Designing a minibinder against a resolvase HTH domain-containing protein

An exposed protein strand offers backbone hydrogen bonds, but water can make those too, and charged side chains are costly to take out of water. The site on this target, a resolvase helix-turn-helix (HTH) domain-containing protein, sets such a strand beside helices that mix oily and charged residues. An 85-residue minibinder has to accommodate both.

Target sequence: MISIEQEQEVIRLYRGRKNSIKQIMAKTGVRSEQTIYRILSANNVPLLKKRKPTKRISVGLDEEAERIIRKARPRNVSEFVSEMIKRGYEKL

Starting binder: GFRFRFKNENGELAEFDPDGEELAAENEEERAEAAAAATASFYLRLALGLPLTAEPESVVEVEVDEELFELLRETVRIMRRYLRS

Predicted complex (target, then binder):
């Protein structure tokens, strides 16, 4: 059973944008993520945008590849390289 | 066999043999990361029209979603066949 105080603390912590769902559970004593989401939904608290899980990989560059990337001056090198990887895959 | 060179998490040059185990890898997660990195470098070079094997001079960290990571890991066999032909 979730107290009014617990419910209000969940909302406050979520809106503060500094706590993960698991941190909110730990700080409020709410035992499931589902209960957190029910509290937020019942109080019309909009959910923060979730990021897709990602992995970091270290891609080696030779002098020519590095020169091409520098010349392109991408705003985000990681996105540029990821897009090129996809294009290479599609060529096969 | 074909060997692919990449920089590991310590910035050291390592070799990956698509037919064998990663020389620097000590666990399955490191092997998967090495395979994904090797395949990513291969596809990058293919897209840029560069020689498919080269000595790396630097490393760029790339964020890829889990779906792309698994694709890269799983397709190392395709890279291997392409490089042999």
């Amino acid at each position: 059973m979730i107290s009014i105080e617990q419910e209000q603390e969940v909302i406050r912590l979520y809106r503060g944008r500094k706590n993960s769902i698991k941190q909110i559970m730990a700080k409020t004593g709410v035992r499931s993520e589902q209960t957190i989401y029910r509290i937020l939904s019942a109080n019309n608290v909009p959910l923060l945008k979730k990021r897709k899980p990602t992995k970091r990989i270290s891609v080696g560059l030779d002098e020519e590849a590095e020169r091409i990337i520098r010349k392109a001056r991408p705003r985000n090198v990681s996105e540029f390289v990821s897009e090129m990887i996809k294009r290479g895959y599609e060529k096969l | 066999g074909f060997r692919f060179r990449f920089k590991n998490e310590n910035g050291e040059l390592a070799e990956f043999d698509p037919d064998g185990e990663e020389l620097a890898a000590e666990n399955e997660e490191e092997r998967a990361e090495a395979a994904a990195a090797a395949t990513a470098s291969f596809y990058l070079r293919l897209a840029l029209g560069l020689p498919l094997t080269a000595e790396p001079e630097s490393v760029v960290e790339v964020e890829v979603d889990e779906e792309l990571f698994e694709l890269l890991r799983e397709t190392v066999r395709i890279m291997r066949r392409y490089l042999r032909s």

All structures and outcomes here are computed, not measured. Each variant is made from the running best and compared with it. Replaced residues always belong to the binder.

Q: What follows from Glu61 to Thr in the binder's third strand and Glu66 to Met in its second helix?

A: Predicted affinity rises, making this the running best. Thr61 trades a hydrogen bond to target Ser58 for packing on Arg56 and a backbone hydrogen bond to Ser78. Met66 keeps the backbone pairing with target Pro53 and adds contact with Thr54. Either replacement could be responsible.

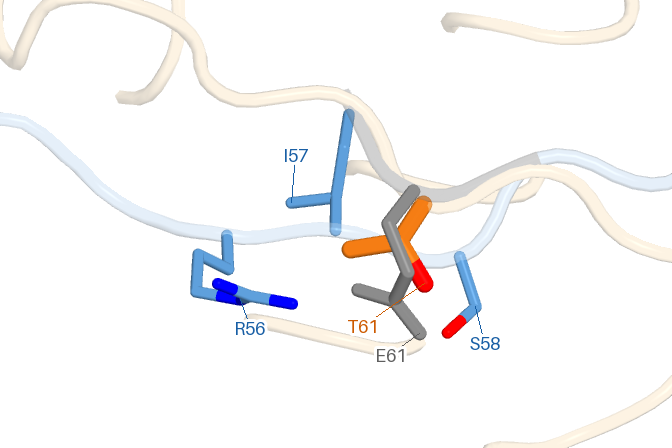
Glu61 to Thr beside target Arg56, Ile57 and Ser58, with the old side chain gray, the new one orange and target residues blue. Each close-up shows one of several predicted models, with close polar atoms joined by dashes; the text goes by what most predictions agree on, which may be fewer bonds.

Q: How do Arg45 to Tyr, Thr61 to Pro, Glu63 to Asp and Ile78 to Gln fare?

A: The variant ranks better, and all four carry forward. In the first helix, Tyr45 exchanges a salt bridge with target Asp62 for hydrogen bonds to its side chain and backbone, and packs on Asp62 and Ala65. Asp63 leaves target Thr54 for a salt bridge with Arg56, which Pro61 still touches. Gln78 settles against target Leu92. The new polar contacts plausibly help, though none is tested alone.

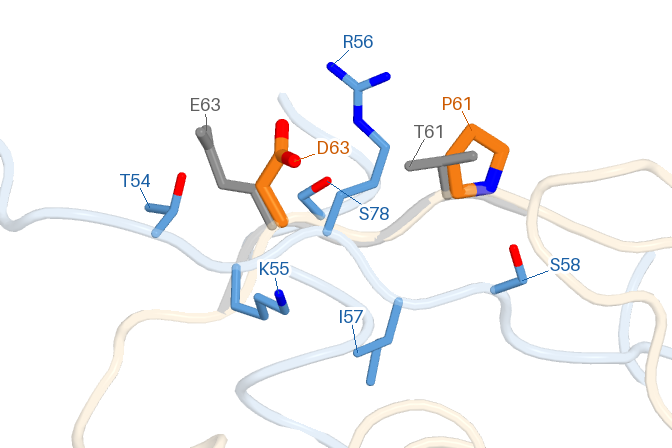
Glu63 to Asp and Thr61 to Pro near target Thr54, Arg56 and Ser78.

Q: What about Asp65 to Glu with Phe69 to Ile?

A: Predicted affinity falls sharply, and no reliable complex emerges. In the running best, Asp65 touches target Lys52, while Phe69 lies on Lys55 and Ile57. A smaller, branched side chain may not replace the ring's broad nonpolar face.

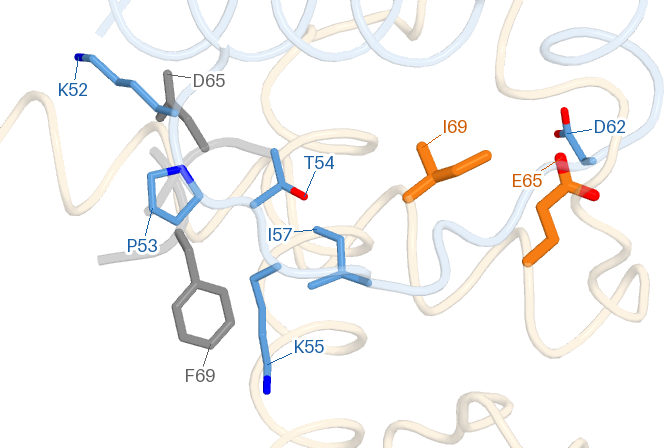
Phe69 to Ile and Asp65 to Glu, laid onto the earlier pose near target Lys52, Lys55 and Ile57.

Q: How do Tyr43 to Ala, Ala47 to Val, Leu50 to Tyr and Ser58 to Ala compare?

A: They rank far worse. Ala43 cannot reach target Tyr89 and Leu92, and Ala58 loses the hydrogen bond to target Glu66. Tyr50 leaves target Ala65 and Ile68 and bonds to Asp62, which binder Tyr45 releases. Val47 keeps its neighbours. Lost nonpolar packing is a likely contributor.

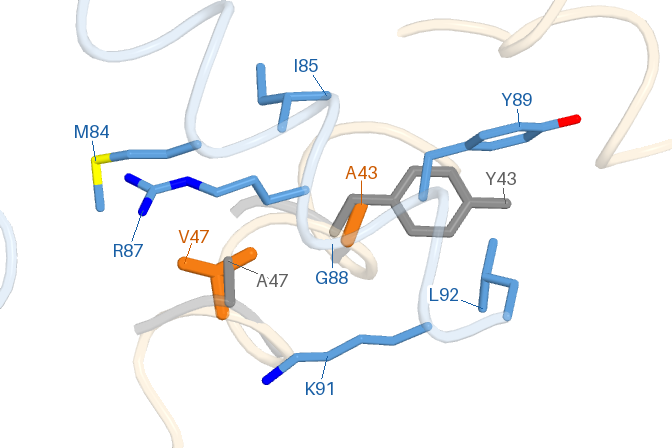
Tyr43 to Ala and Ala47 to Val beside target Met84, Ile85, Tyr89 and Leu92.

Q: What do Ala40 to Gly and Leu72 to Glu do?

A: Predicted affinity decreases greatly. Without its methyl group, position 40 only grazes target Ile85, and Glu72 loses leucine's faint contact with Ile57 and Ile85. The binder's Glu29 and Glu33 also lose their salt bridges to target Lys55. Glycine may loosen the helix, and a charge probably suits this oily patch poorly.

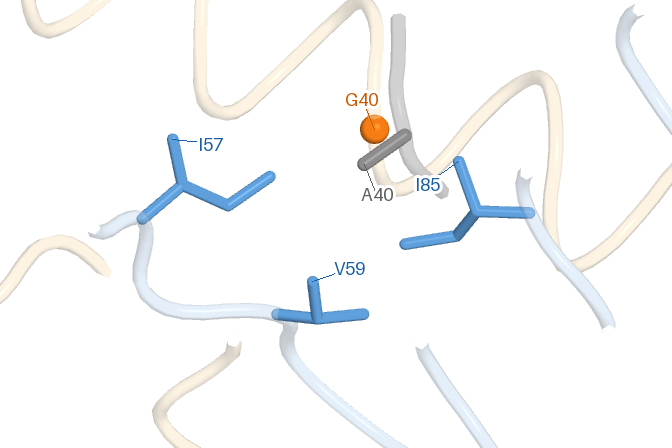
Ala40 to Gly near target Ile57, Val59 and Ile85.

Q: Where do Phe42 to Leu and Asp65 to Leu lead?

A: The pair ranks far worse, with no dependable binding arrangement. It removes a ring from target Leu92 and an acid from beside Lys52. Both replacements of Asp65 accompany large losses, but each comes with the removal of a phenylalanine, so the cause stays open.

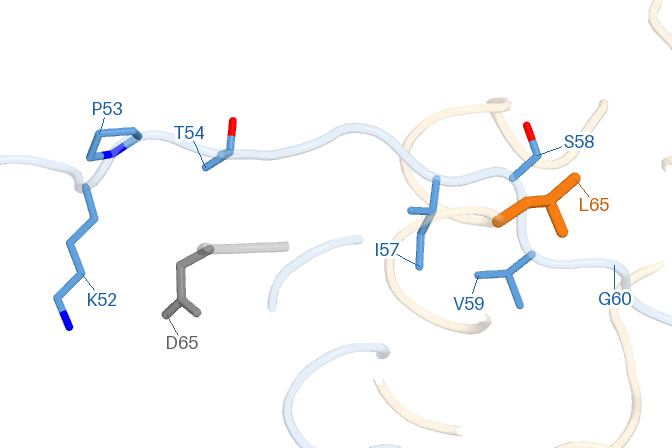
Asp65 to Leu, laid onto the earlier pose near target Lys52, Pro53 and Thr54.

Q: What comes of Val60 to Ile, Pro61 to Thr, Met66 to Glu and Thr75 to Ser?

A: Predicted affinity is about unchanged, and the running best stays. Ile60 and Thr61 preserve their strand contacts. Glu66 lets go of target Pro53, Ser75 only brushes Tyr89, and the salt bridges to Lys55 disappear, while binder Leu72 gains packing on target Ile85. These losses may be minor or offset.

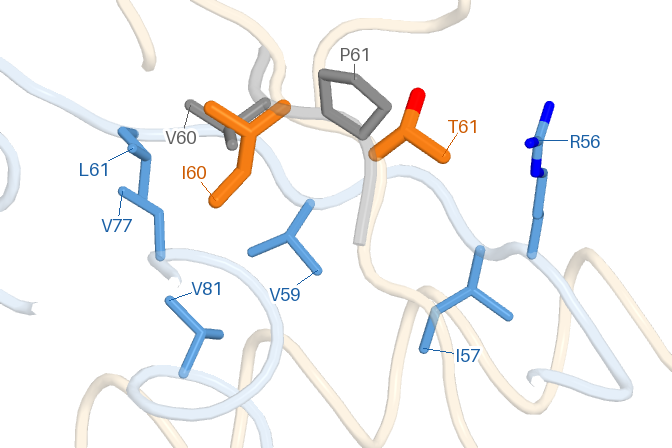
Val60 to Ile and Pro61 to Thr beside target Arg56, Val59 and Leu61.

Q: What happens with Leu50 to Asp and Val60 to Arg?

A: Predicted affinity falls steeply, and the binder cannot be placed with confidence. Loop residue Leu50 normally covers target Glu64, Ala65 and Ile68, and Val60 packs on Leu61. Both replacements bring charge to nonpolar contacts, where shedding water is probably costly, and Asp50 may also repel target Glu64.

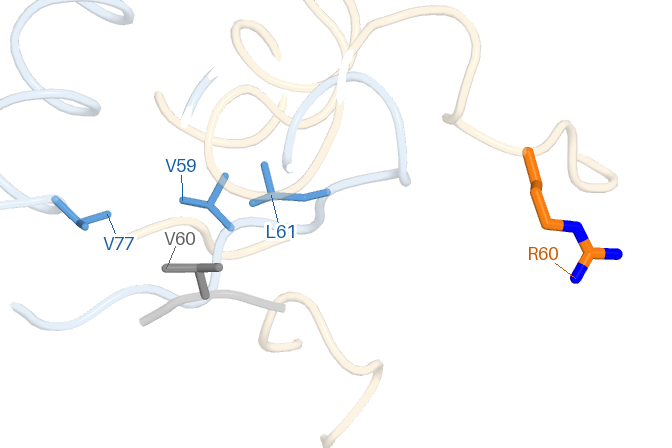
Val60 to Arg, laid onto the earlier pose near target Val59, Leu61 and Val77.

Q: How does Ala40 to Val with Glu67 to Met perform?

A: It ranks far worse and yields no trustworthy complex. Ala40 sits against target Ile85, whereas Glu67 hardly meets Lys52. Branched valine may crowd the former site or strain the helix, though Met67 cannot be ruled out.

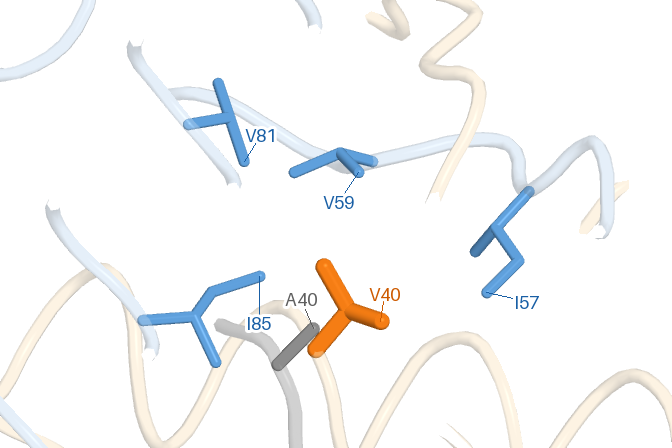
Ala40 to Val near target Ile57, Val59, Val81 and Ile85.

Q: What is the effect of Thr53 to Asp and Val60 to Ile?

A: Predicted affinity increases, and this becomes the running best. The contacts do not explain why: loop position 53 has no lasting target contact either way, and Ile60, like valine, pairs with target Val59 and packs on Leu61. Its extra carbon might fit better, but the earlier variant containing Ile60 shows no net gain.

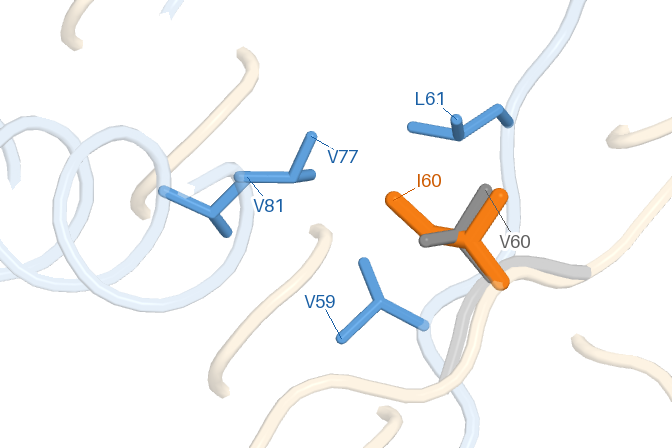
Val60 to Ile beside target Val59, Leu61, Val77 and Val81.

Q: What results from Ala40 to Ile and Pro56 to Leu?

A: The variant ranks worse. Ile40 reaches target Ile57 and Val59 as well as Ile85, and Leu56 keeps proline's contacts with Gly60 and Leu61. However, binder Val64 stops packing on target Lys55 and Ile57. Added bulk may displace neighbours. Together with the glycine and valine variants, this suggests alanine fits position 40 best, although none isolates it.

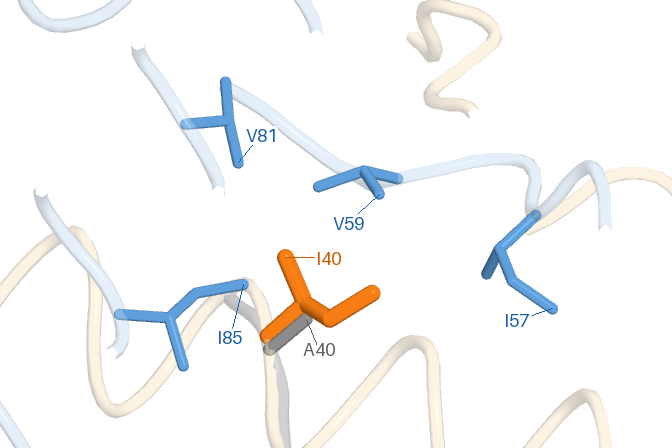
Ala40 to Ile among target Ile57, Val59, Val81 and Ile85.

Q: How about Glu33 to Gln and Tyr45 to Arg?

A: Predicted affinity falls. Neutral Gln33 gives up the salt bridge with target Lys55 and bonds to the backbone of Arg56 instead. Arg45 only skims target Gly60 and Asp62, without regaining its original salt bridge. Tyrosine may suit this spot because it offers both a hydroxyl and a flat packing surface.

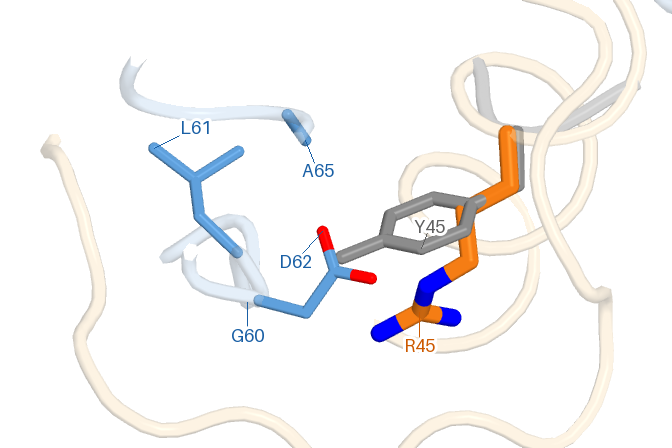
Tyr45 to Arg near target Gly60, Asp62 and Ala65.

Q: What do Ala37 to Val, Tyr43 to Trp, Glu57 to Arg and Phe69 to Val produce?

A: The result ranks far worse. Arg57 turns a like-charge encounter with target Glu63 into a salt bridge, Trp43 keeps tyrosine's partners, and Val37 remains a marginal contact. Val69, however, loses target Ile57, and binder Ser41 and Leu46 lose hydrogen bonds to target Gly60 and Lys91. Shrinking Phe69 is again a suspect, and the new salt bridge does not rescue the variant.

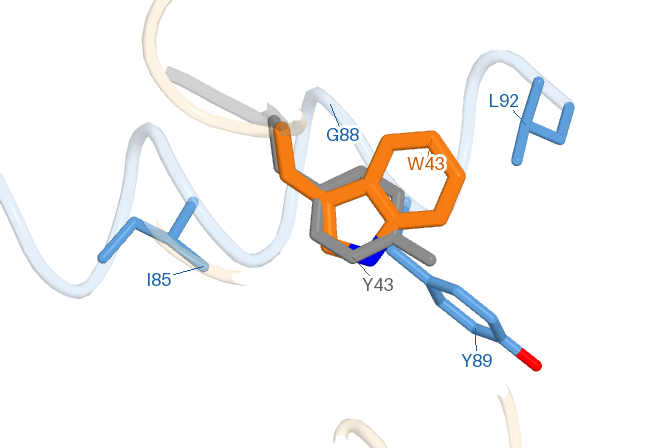
Tyr43 to Trp beside target Ile85, Gly88, Tyr89 and Leu92.

Q: What follows when Glu33 to Gln is paired with Tyr43 to Asn?

A: Predicted affinity decreases sharply, leaving no credible pose. Tyr43 normally spans target Ile85, Gly88, Tyr89 and Leu92, a surface that small, polar asparagine is unlikely to cover. Gln33 also appears in a milder loss, which points toward Asn43 without proving it.

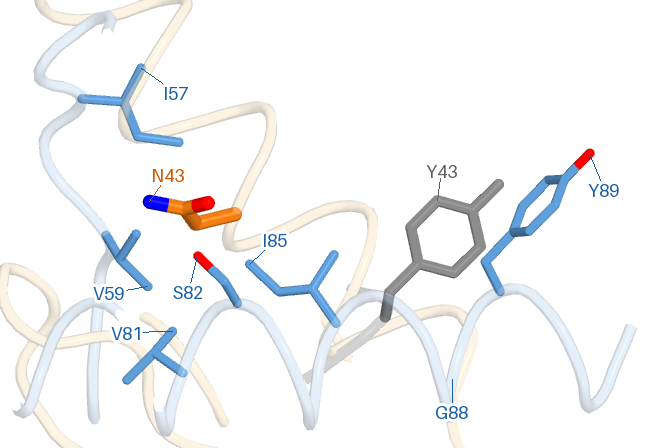
Tyr43 to Asn, laid onto the earlier pose near target Ile85, Gly88 and Tyr89.

Q: How do Glu33 to Asp and Val64 to Ser turn out?

A: They rank far worse, and the complex is uncertain. Val64 pairs with the backbone of target Lys55 and packs on Lys55 and Ile57. Serine offers less nonpolar surface and favors strands less, while the shorter Asp33 may struggle to reach that lysine.

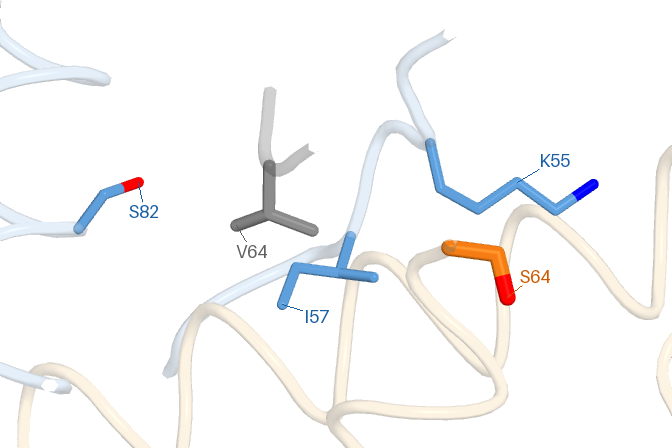
Val64 to Ser, laid onto the earlier pose near target Lys55, Ile57 and Ser82.

Q: What about Leu44 to Asp, Pro56 to Tyr, Ile60 to Val and Asp63 to Glu?

A: A large fall in predicted affinity follows, with no reliable placement. Val60 and Glu63 both occur in earlier well-placed designs. Suspicion therefore falls on Asp44, a charge where leucine packs on target Met84, and Tyr56, a bulky ring where proline meets Gly60 and Leu61.

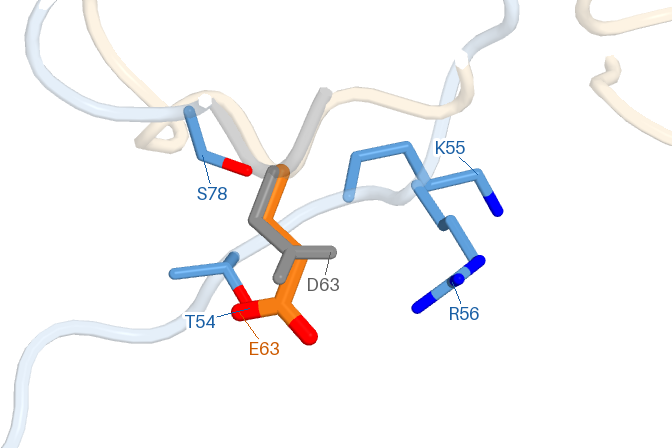
Asp63 to Glu near target Thr54, Lys55, Arg56 and Ser78.

Q: Where do Tyr45 to Ala, Leu48 to Val, Ser58 to Asn and Tyr82 to Phe leave the design?

A: It ranks far worse. Ala45 loses the hydrogen bonds to target Asp62. Val48 shifts from target Met84 toward Glu64 and Ala65, and binder Leu50 loses target Ala65 and Ile68. Asn58 and Phe82 preserve their contacts, so the first helix is the likelier source of the loss.

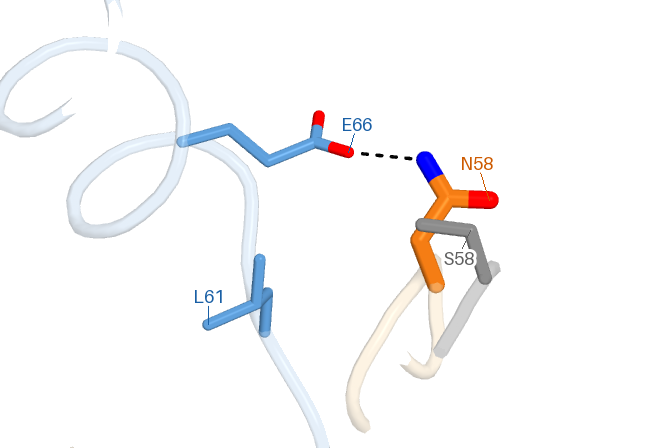
Ser58 to Asn beside target Leu61 and Glu66.

Q: What happens with Tyr45 to Asn, Pro61 to Tyr, Val64 to Glu and Met66 to Ile?

A: Predicted affinity decreases greatly, and no convincing complex forms. The replacements disturb residues that meet target Asp62, Arg56, Ile57 and Pro53, respectively. Glu64, like serine before it, puts a polar group at a nonpolar contact, but any of the four could contribute.

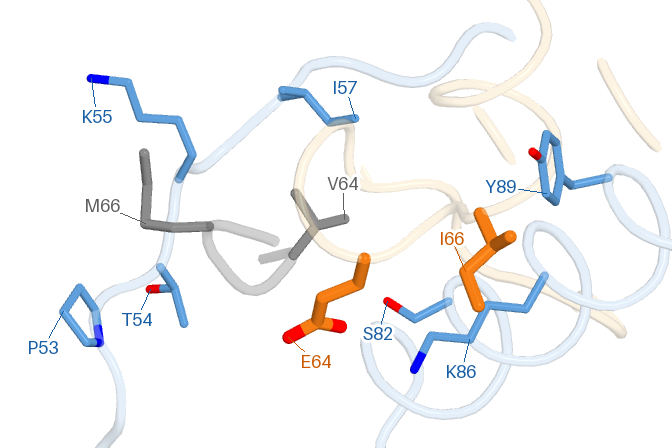
Val64 to Glu and Met66 to Ile, laid onto the earlier pose near target Pro53, Lys55 and Ile57.

The overall best carries Arg45 to Tyr, Thr53 to Asp, Val60 to Ile, Glu61 to Pro, Glu63 to Asp, Glu66 to Met and Ile78 to Gln. It ranks far better than the start, with a confidently predicted interface.

Final binder: GFRFRFKNENGELAEFDPDGEELAAENEEERAEAAAAATASFYLYLALGLPLDAEPESVIPVDVDMELFELLRETVRQMRRYLRS

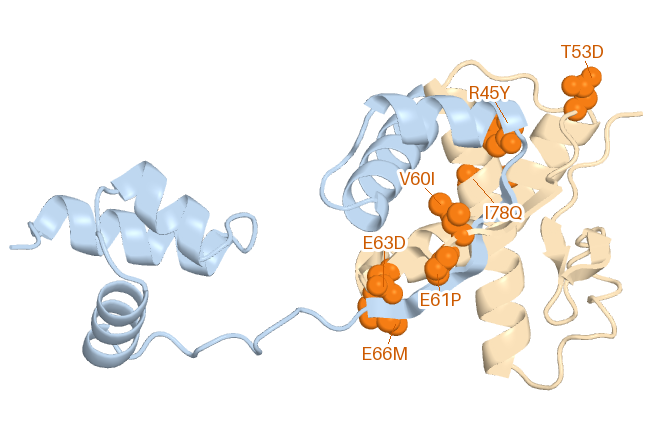
The whole final complex, with the target pale blue, the binder pale orange and side chains that differ from the start as orange spheres.

The predictions favor a binder strand that pairs with target Lys55, Ile57, Val59 and Leu61, using nonpolar side chains at binder positions 60, 62 and 64, with Phe69 alongside. Against the target's helices, they favor alanine at 40, a large ring at 43, and leucines at 44, 48 and 50. The preferred polar partners are Tyr45 for target Asp62, Asp63 for target Arg56, and Glu33 for target Lys55.

Because every variant combines replacements, these preferences are inferences. They argue against putting charged or small polar groups at the oily contacts, shrinking the aromatic residues, resizing Ala40, or trading established packing for one new salt bridge.